# Substitutions in an antibody Fv modelled against RNA polymerase subunit alpha

Target, DNA-directed RNA polymerase subunit alpha: MMFAEVEMKLAQYAQWAGNPLRPLNFPGRSIYARAIPDTIDEDALPALSDEEARAVGNALLALKQHQPQSHRAIEARFFFRMADDEIGRRCGLGTRKRVHEIRQRGYAFLQGRLSV

Starting Fv, numbered sequentially along each chain: VH: QVQLQESGPGLVKPSETLSLTCTVSGGSISSSLYSWGWIRQPPGKGLEWIGSIYSSGSTKYNPSLKSRVTISVDTSKNQFSLKMNSMTAADTAVYYCARSEWKYDDDSGRFITVGFNYWGQGTLVTVSS VL: QSALTQPPSVSGAPGQRVAISCTGSSANIGGGNSVHWYQQLPRTAPKLLIYGRSNRASGVPDRFSGSQSGTSASLVITGLQPEDEADYFCQSRDSSLKAKVFGTGTKVTVL

Here is the predicted structure of the unmutated complex.
């Protein structure tokens, strides 16, 4: 897991924002995008401080500006909890494998900006 | 390689306080990917979760023990500790420290707990007069 | 009154298949909480085998598999080996007890 710390920061940021599963204006988005698997333990992730959350938010804004496809895939994944095949169909980003590659490029960008 | 080792007294008198320390080597206690737990096992019996602490210092305790348990972390020493008041014979057990981990589950798009994937060797604590 | 109940023992000959049940309730397994499985060899600490229902921990042979459905979970050992003789514990979270809970334990005997 080369980007485990980035993935944790993104999940923690979604939790901090207080609305990680709200559907938005994605093409072909279904209300079932919020019905991500129900097998998760109830323990919340450790909270981000406001300062940490600001840093993640700023990195996400930079990602949106520089790699908009990666930003869209990561947003769909962490804030709307879409699977990669759904992201490919609804966001027009291709196959599950291609979406995975797009997310990995975004993680590398975020890793650099967050210094993790 | 991450290793955990319990230290503390092996014998405690009834009504006294148990104090145990877990020293973590080969990795940092400060990562947000981990939580740190205490589990005990009476001889010949099953396992009981006592509580856990995160790198932030926040804690969760087994409610059956919460009134007499404190778990703390010392990041400068890479250690976390258990303090248990009012010990009785029923508290005689092997005490383990352990690390739990969150992993990103790509299929579900969520973090899942791995459970306790690294354990100390355990230390027997006997409560006897 | 354990929240997760396991048979006290199961046995099999080398090469055979054994299954260990972990029976819970709507407050734990039935509430969508994942089940983890641990192996405990005599006089040693538990070792994680299976996490998050069916994921094998690093270094665990593929003859160990886990599954979970309804209020129950199962650990299956195929190709039983003499070194598999140990105690096995399931573990989940219980929302009524607000605690992590371990099963009652199962001794596997290799005949």
């Amino acid at each position: 897991m080369m980007f485990a710390e980035v993935e944790m920061k993104l999940a923690q940021y979604a939790q901090w924002a207080g609305n990680p599963l709200r559907p938005l204006n994605f093409p072909g988005r279904s209300i079932y995008a919020r019905a991500i698997p129900d097998t998760i333990d109830e323990d919340a992730l450790p909270a981000l401080s406001d300062e940490e959350a600001r840093a993640v938010g700023n990195a996400l804004l930079a990602l949106k500006q520089h790699q908009p496809q990666s930003h869209r895939a990561i947003e769909a994944r962490f804030f709307f909890r879409m699977a990669d095949d759904e992201i490919g169909r609804r966001c027009g980003l291709g196959t599950r494998k291609r979406v995975h590659e797009i997310r990995q490029r975004g993680y590398a960008f975020l890793q650099g900006r967050l210094s993790v | 390689q991450v290793q955990l080792q319990e230290s503390g007294p092996g014998l405690v008198k009834p009504s006294e306080t148990l104090s145990l320390t877990c020293t973590v080597s080969g990795g940092s206690i400060s990562s947000s990917l981990y939580s740190w737990g205490w589990i005990r096992q009476p001889p010949g019996k099953g396992l009981e979760w006592i509580g856990s602490i995160y790198s932030s210092g926040s804690t969760k305790y087994n409610p059956s023990l919460k009134s007499r348990v404190t778990i703390s972390v010392d990041t400068s020493k890479n250690q976390f500790s258990l303090k248990m008041n009012s010990m009785t014979a029923a508290d005689t057990a092997v005490y383990y420290c352990a690390r739990s981990e969150w992993k990103y589950d790509d299929d579900s798009g969520r973090f899942i707990t791995v459970g306790f994937n690294y354990w100390g060797q355990g230390t027997l604590v006997t409560v006897s007069s | 009154q354990s929240a997760l109940t396991q048979p006290p023992s199961v046995s099999g000959a080398p090469g055979q298949r054994v299954a260990i049940s972990c029976t819970g309730s709507s407050a734990n397994i039935g509430g969508g909480n994942s089940v983890h499985w641990y192996q405990q060899l005599p006089r040693t600490a538990p070792k994680l085998l299976i996490y998050g229902r069916s994921n094998r921990a690093s270094g665990v042979p593929d003859r160990f598999s886990g599954s979970q459905s309804g209020t129950s979970a199962s650990l299956v050992i195929t190709g039983l080996q003499p070194e598999d003789e140990a105690d096995y514990f399931c573990q989940s979270r219980d929302s009524s007890l607000k605690a992590k809970v371990f099963g009652t334990g199962t001794k596997v005997t290799v005949l």

Every structure and binding outcome described here was computed rather than measured.

## Step 1. VH S56N and G109L

In the VH S56N/G109L variant, predicted binding was stronger than in the starting design. In CDR-H2, VH N56 formed a hydrogen bond to the backbone of target A47, where serine had made no steady contact. In CDR-H3, glycine had only grazed target R77, whereas leucine lay against the R81–M82–A83 loop, plausibly burying nonpolar surface. VH Y104 lost its packing with target E7 and F78. Neither substitution was tested alone, and the pair became the template, the best design so far.

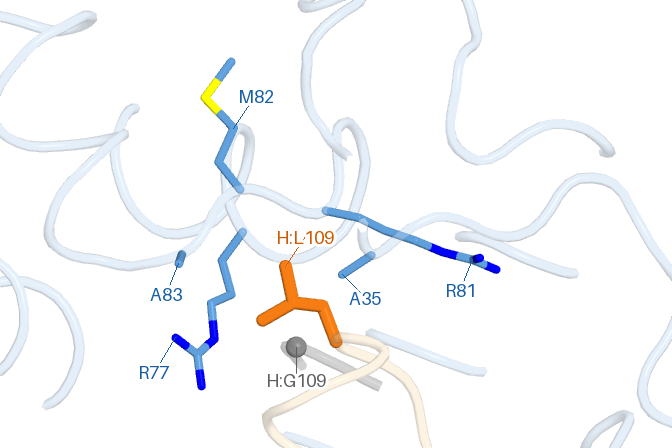
VH G109L near target R77, R81, M82 and A83, with the old side chain gray, the new one orange and target residues blue. Each close-up shows one of several predicted models, with close polar atoms joined by dashes; the text follows the consensus of the predictions, so the two can differ.

## Step 2. VH S32Y and R110Y

The VH S32Y/R110Y mutant looked like a large setback for predicted binding. In CDR-H1, VH Y32 bonded to the backbone of target E5 and lay against E5, M8 and K9. VH R110Y relieved a like-charge approach to target R81 and added packing, but gave up a hydrogen bond to the D41 backbone. The pose shifted, suggesting that one or both rings fitted poorly.

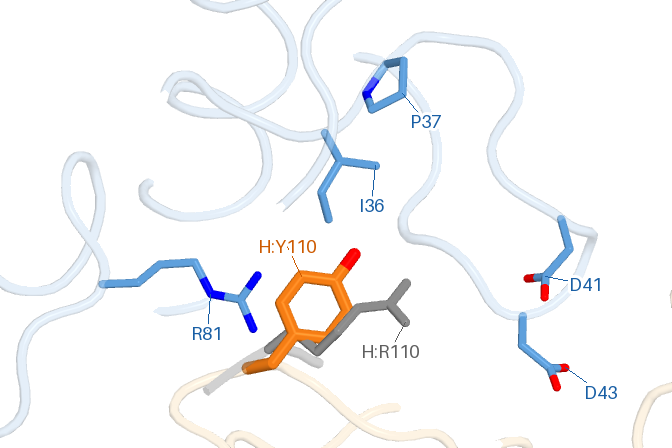
VH R110Y near target I36, D41, D43 and R81.

## Step 3. VH W102Y, L109Y and N117P

Predicted affinity fell with VH W102Y, L109Y and N117P, all in CDR-H3. VH Y102 retained tryptophan's packing with target M8, L45 and P46 and added a hydrogen bond to the A44 backbone. VH Y109 reached target R77 but lost M82, while VH 117 made no steady contact either way. Poorer nonpolar fit or a proline-constrained loop could have been responsible.

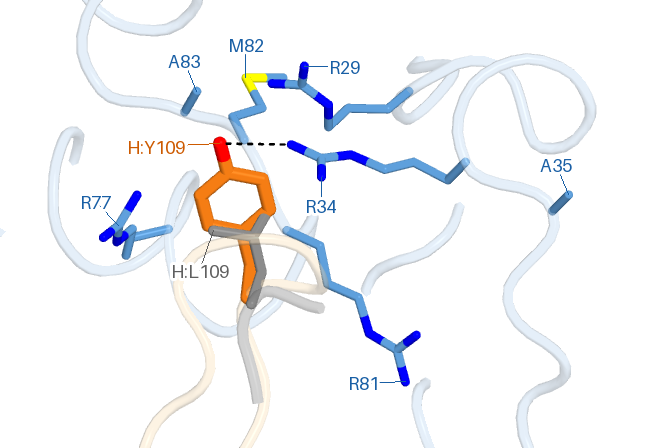
VH L109Y near target R77, R81, M82 and A83.

## Step 4. VH L33Y and VL R93N

VH L33Y with VL R93N was predicted to leave the Fv less able to bind. Tyrosine kept leucine's contacts with target A4, E5 and M8 and added backbone hydrogen bonds, but VH S31 and S32 lost their bonds to E5, and VH W102 lost M8. In CDR-L3, neutral asparagine gave up the salt bridge to target E42. Crowding at the helix and loss of charge pairing were both plausible costs.

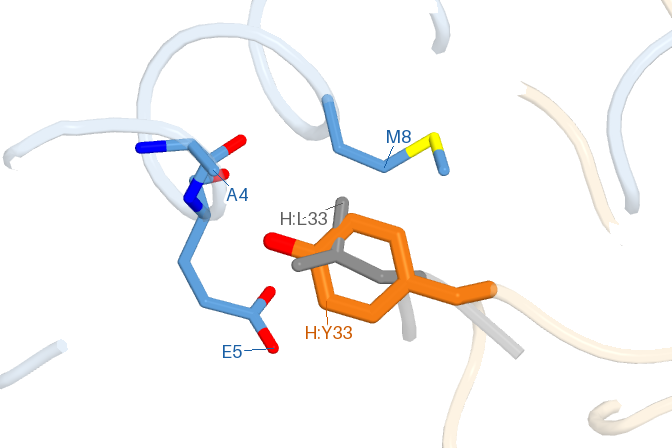
VH L33Y beside target A4, E5 and M8.

## Step 5. VH W102K, Y104H and F111Y

In the VH W102K/Y104H/F111Y variant, modelled binding was weaker than in the template. Lysine bonded to the target E42 backbone but lost tryptophan's packing with M8 and P46. Histidine scarcely reached target R77, and the VH D106 salt bridge to R77 disappeared. VH Y111 exchanged target E7 for L45. Reduced aromatic packing probably contributed.

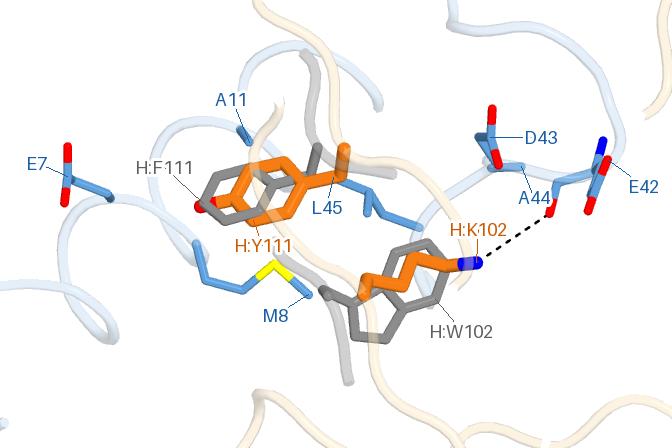
VH F111Y and W102K near target E7, M8, A11, E42 and L45.

## Step 6. VH Y104F

The VH Y104F mutant appeared to be a step backward in predicted binding. Both rings rested against target R77, so packing did not explain the result. The missing hydroxyl may have mattered, as tyrosine had hydrogen-bonded to R77 in the starting design.

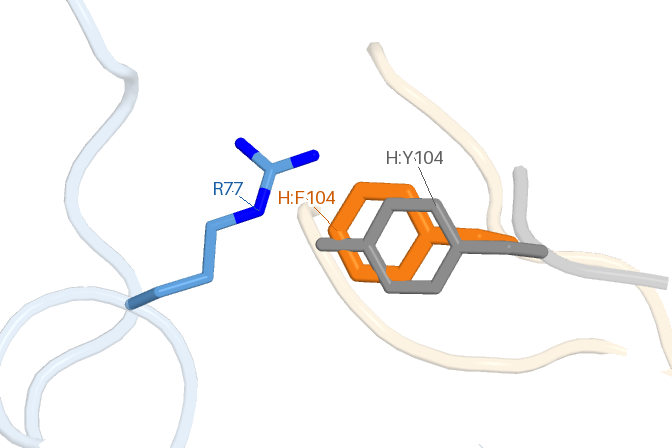
VH Y104F beside target R77.

## Step 7. VH S55L, VH S108P and VL R93K

Computed affinity declined with VH S55L, VH S108P and VL R93K. Neither VH substitution gained a substantial contact. Lysine preserved the charge at VL 93, yet replaced arginine's packing and salt bridge with target E42 by a hydrogen bond to its backbone. As in step 4, arginine seemed better suited to this acidic patch, although accompanying substitutions confounded both comparisons.

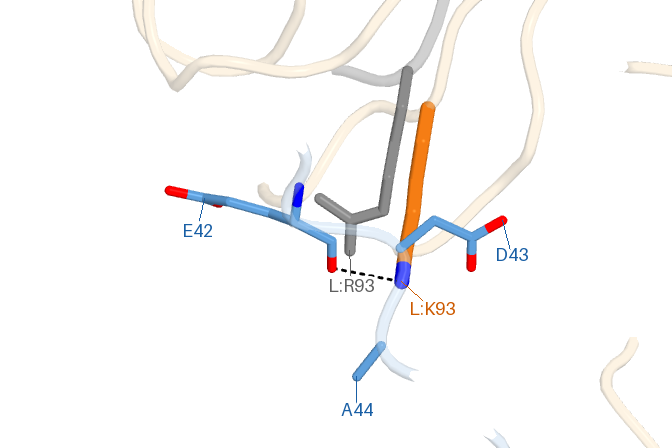
VL R93K near target E42, D43 and A44.

## Step 8. VH Y104L

VH Y104L was expected to leave the Fv less able to bind. Leucine only brushed target E7 and R77, and the pose shifted. New contacts, including a salt bridge from VL R93 to target D41, apparently did not compensate for losing the flat ring against R77.

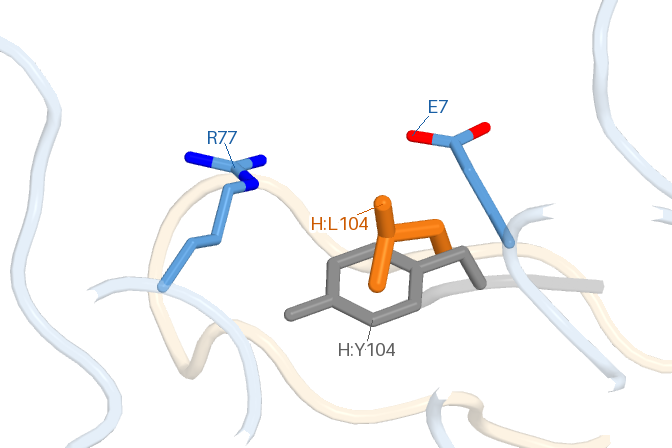
VH Y104L near target E7 and R77.

## Step 9. VH Y54S

In the VH Y54S variant, predicted binding was about as strong as in the template. Serine still contacted target P46, suggesting that this CDR-H2 position did not need a ring. VH N56 lost its bond to target A47, while VH Y104 regained F78. The template was retained.

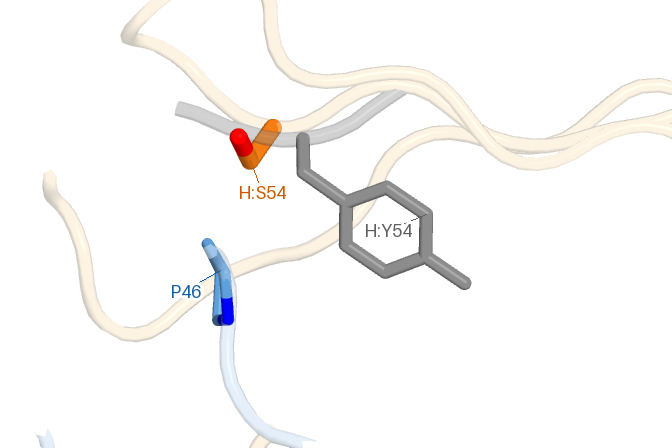
VH Y54S beside target P46.

## Step 10. VH S32V and N56H

The VH S32V/N56H mutant looked less favorable in the binding prediction. Valine packed against target E5 and M8 but could not reproduce serine's hydrogen bond to E5. Histidine made only marginal contact with target A47, losing asparagine's bond to its backbone. The added packing seemingly did not repay these polar losses.

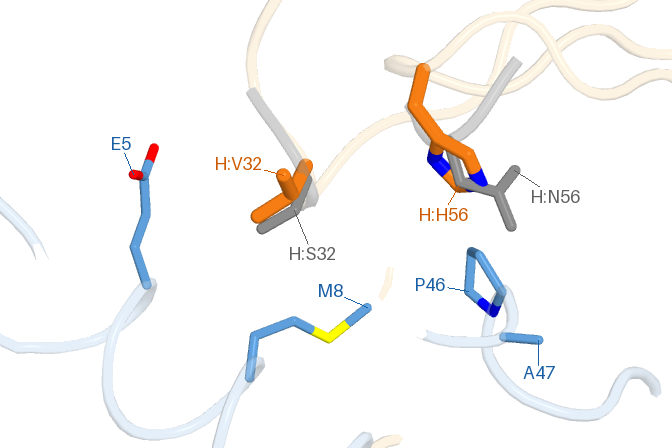
VH S32V and N56H near target E5, M8, P46 and A47.

## Step 11. VH S31Q

Predicted affinity stayed about level with VH S31Q. The longer glutamine lost serine's hydrogen bond to target E5 and hardly touched it, implying that this bond was dispensable on its own. The substitution was not carried forward.

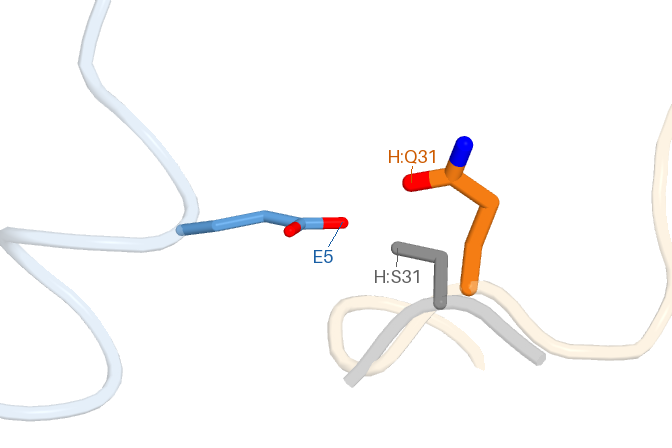
VH S31Q beside target E5.

## Step 12. VH T113I

VH T113I was predicted to leave the Fv better able to bind. Threonine had only skimmed target D43, whereas isoleucine packed against E42, probably exploiting the aliphatic part of the glutamate. The pose shifted, bringing VL R93 against target D41 and VL K100 against E42, so some benefit may have been indirect. This variant became the template.

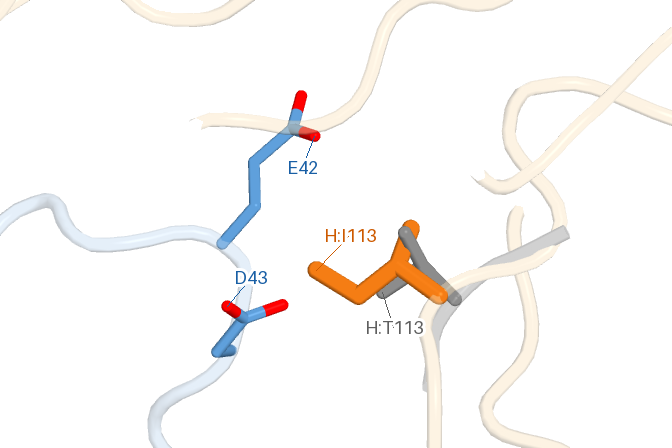
VH T113I near target E42 and D43.

## Step 13. VH S108R, VL N33Q and VL N55K

With VH S108R, VL N33Q and VL N55K, modelled binding was stronger than in the template. None of the replaced residues had made steady contact. VH R108 and the neighboring L109 now hydrogen-bonded to target R81 through their backbones. In CDR-L1, the longer VL Q33 reached the target E42 backbone, while VL K55 in CDR-L2 remained out of contact. These gains presumably outweighed losing the VH Y104 hydrogen bond to target R77 and the VL K100 packing with E42. All three were carried forward, their separate contributions unresolved.

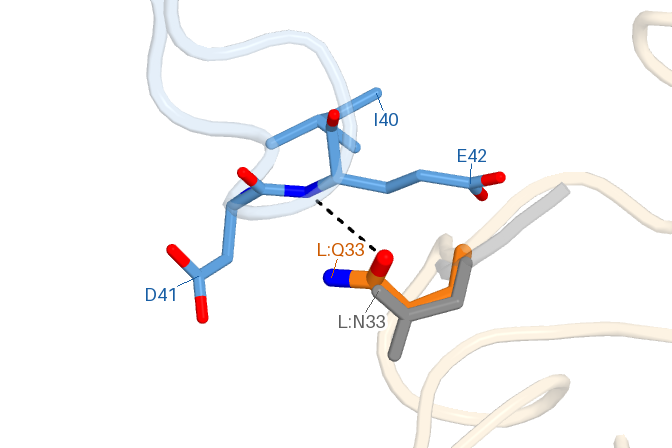
VL N33Q near target I40, D41 and E42.

## Step 14. VH S55R, R108K and I113V

The VH S55R/R108K/I113V mutant looked essentially neutral for predicted binding. VH K108 kept the main-chain bond to target R81, and VH V113 kept both the E42 packing and the main-chain bond to D43, consistent with conservative exchanges. VH R55 approached the like-charged target K9, and VH N56 lost P46 and A47. Offsetting effects could not be excluded, and the template stood.

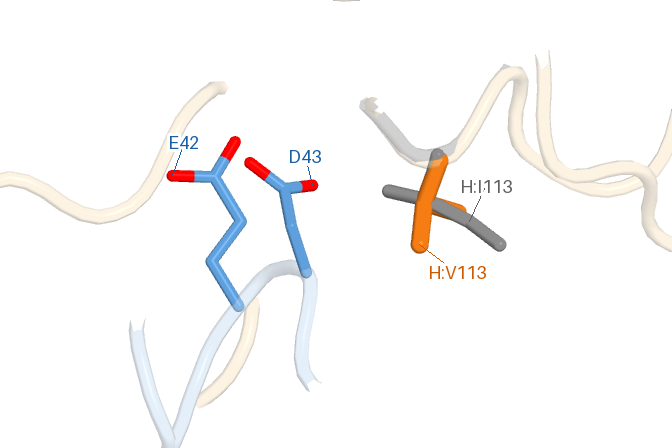
VH I113V near target E42 and D43.

## Step 15. VH L33G and N56R

Computed affinity dropped sharply with VH L33G and N56R. Glycine surrendered leucine's packing against target A4, E5 and M8, and VH S31 and S32 lost their bonds to E5. Arginine traded target P46 and A47 for a salt bridge to E52, and VH Y54 also lost P46. The new ion pair apparently could not offset the loosening of both CDR-H1 and CDR-H2.

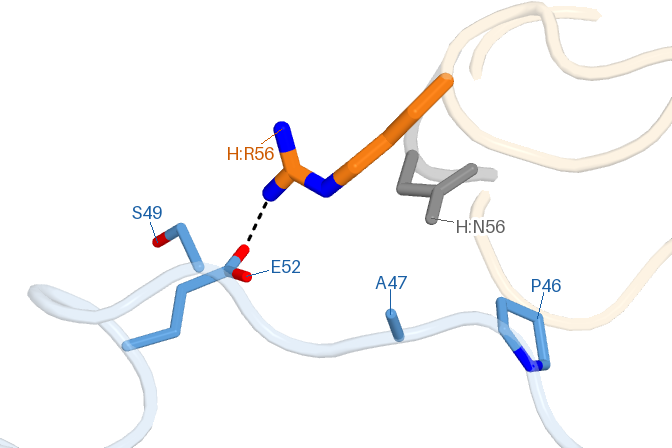
VH N56R near target P46, A47 and E52.

## Step 16. VH Y104H

VH Y104H was predicted to leave the Fv less able to bind. Tyrosine had lain against target R77 and F78, whereas the smaller histidine only grazed R77. VH N56 also lost its packing with target P46, and VH L109 its bond to R81. With steps 6 and 8, this suggested that tyrosine's full size and shape mattered.

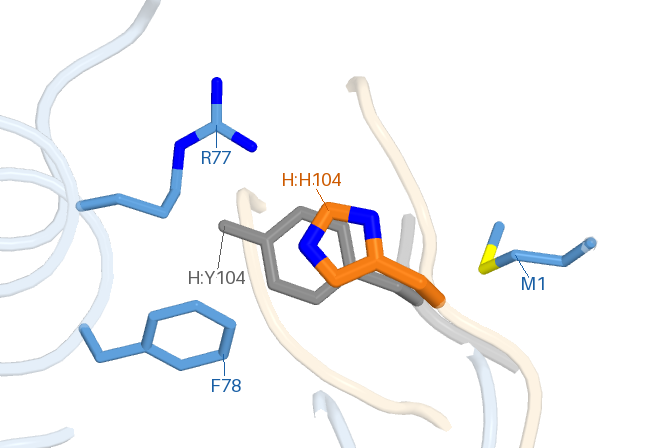
VH Y104H near target R77 and F78.

## Final design and target preferences

The best design came from step 13 and carried VH S56N, S108R, G109L and T113I with VL N33Q and N55K. Its predicted binding was far better than at the start, and its interface was modelled with confidence.

Final sequence: VH: QVQLQESGPGLVKPSETLSLTCTVSGGSISSSLYSWGWIRQPPGKGLEWIGSIYSNGSTKYNPSLKSRVTISVDTSKNQFSLKMNSMTAADTAVYYCARSEWKYDDDRLRFIIVGFNYWGQGTLVTVSS VL: QSALTQPPSVSGAPGQRVAISCTGSSANIGGGQSVHWYQQLPRTAPKLLIYGRSKRASGVPDRFSGSQSGTSASLVITGLQPEDEADYFCQSRDSSLKAKVFGTGTKVTVL

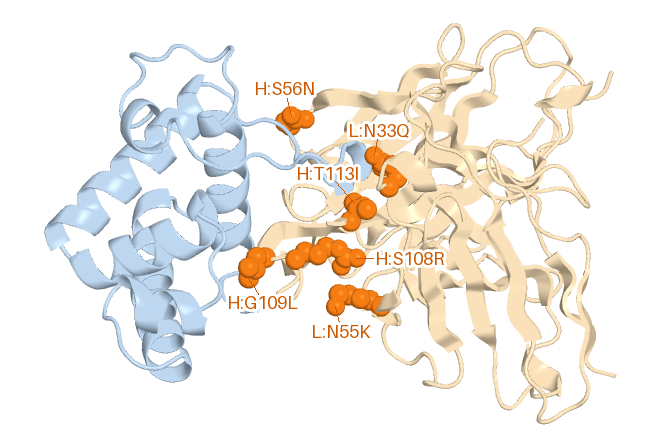
The final complex, with the target pale blue, the Fv pale orange and side chains differing from the start as orange spheres.

The predictions favored nonpolar packing on the target's N-terminal helix and nearby loop: VH L33 against A4, E5 and M8, VH F111 against E7, M8 and A11, and VH W102 against M8, L45 and P46. Small polar residues suited the margins, with VH S32 at target E5 and VH N56 at the A47 backbone.

Target R77 and F78 favored tyrosine at VH 104, supported by the VH D106 salt bridge to R77, while leucine at VH 109 covered target R81–A83. The acidic D41–D43 stretch favored a branched aliphatic residue at VH 113, arginines at VH 110 and VL 93, and hydrogen-bonding partners at VL Q33 and H36. Most of these preferences were inferred from contacts and combined substitutions; those at VH 104 and 113 had single-substitution support.

The predictions most directly disfavored phenylalanine, leucine or histidine at VH 104. Less certainly, they argued against glycine or tyrosine at VH 33, tyrosine at VH 32 or 110, and replacing VH W102 or VL R93. VH Q31 and S54 were tolerated without predicted benefit.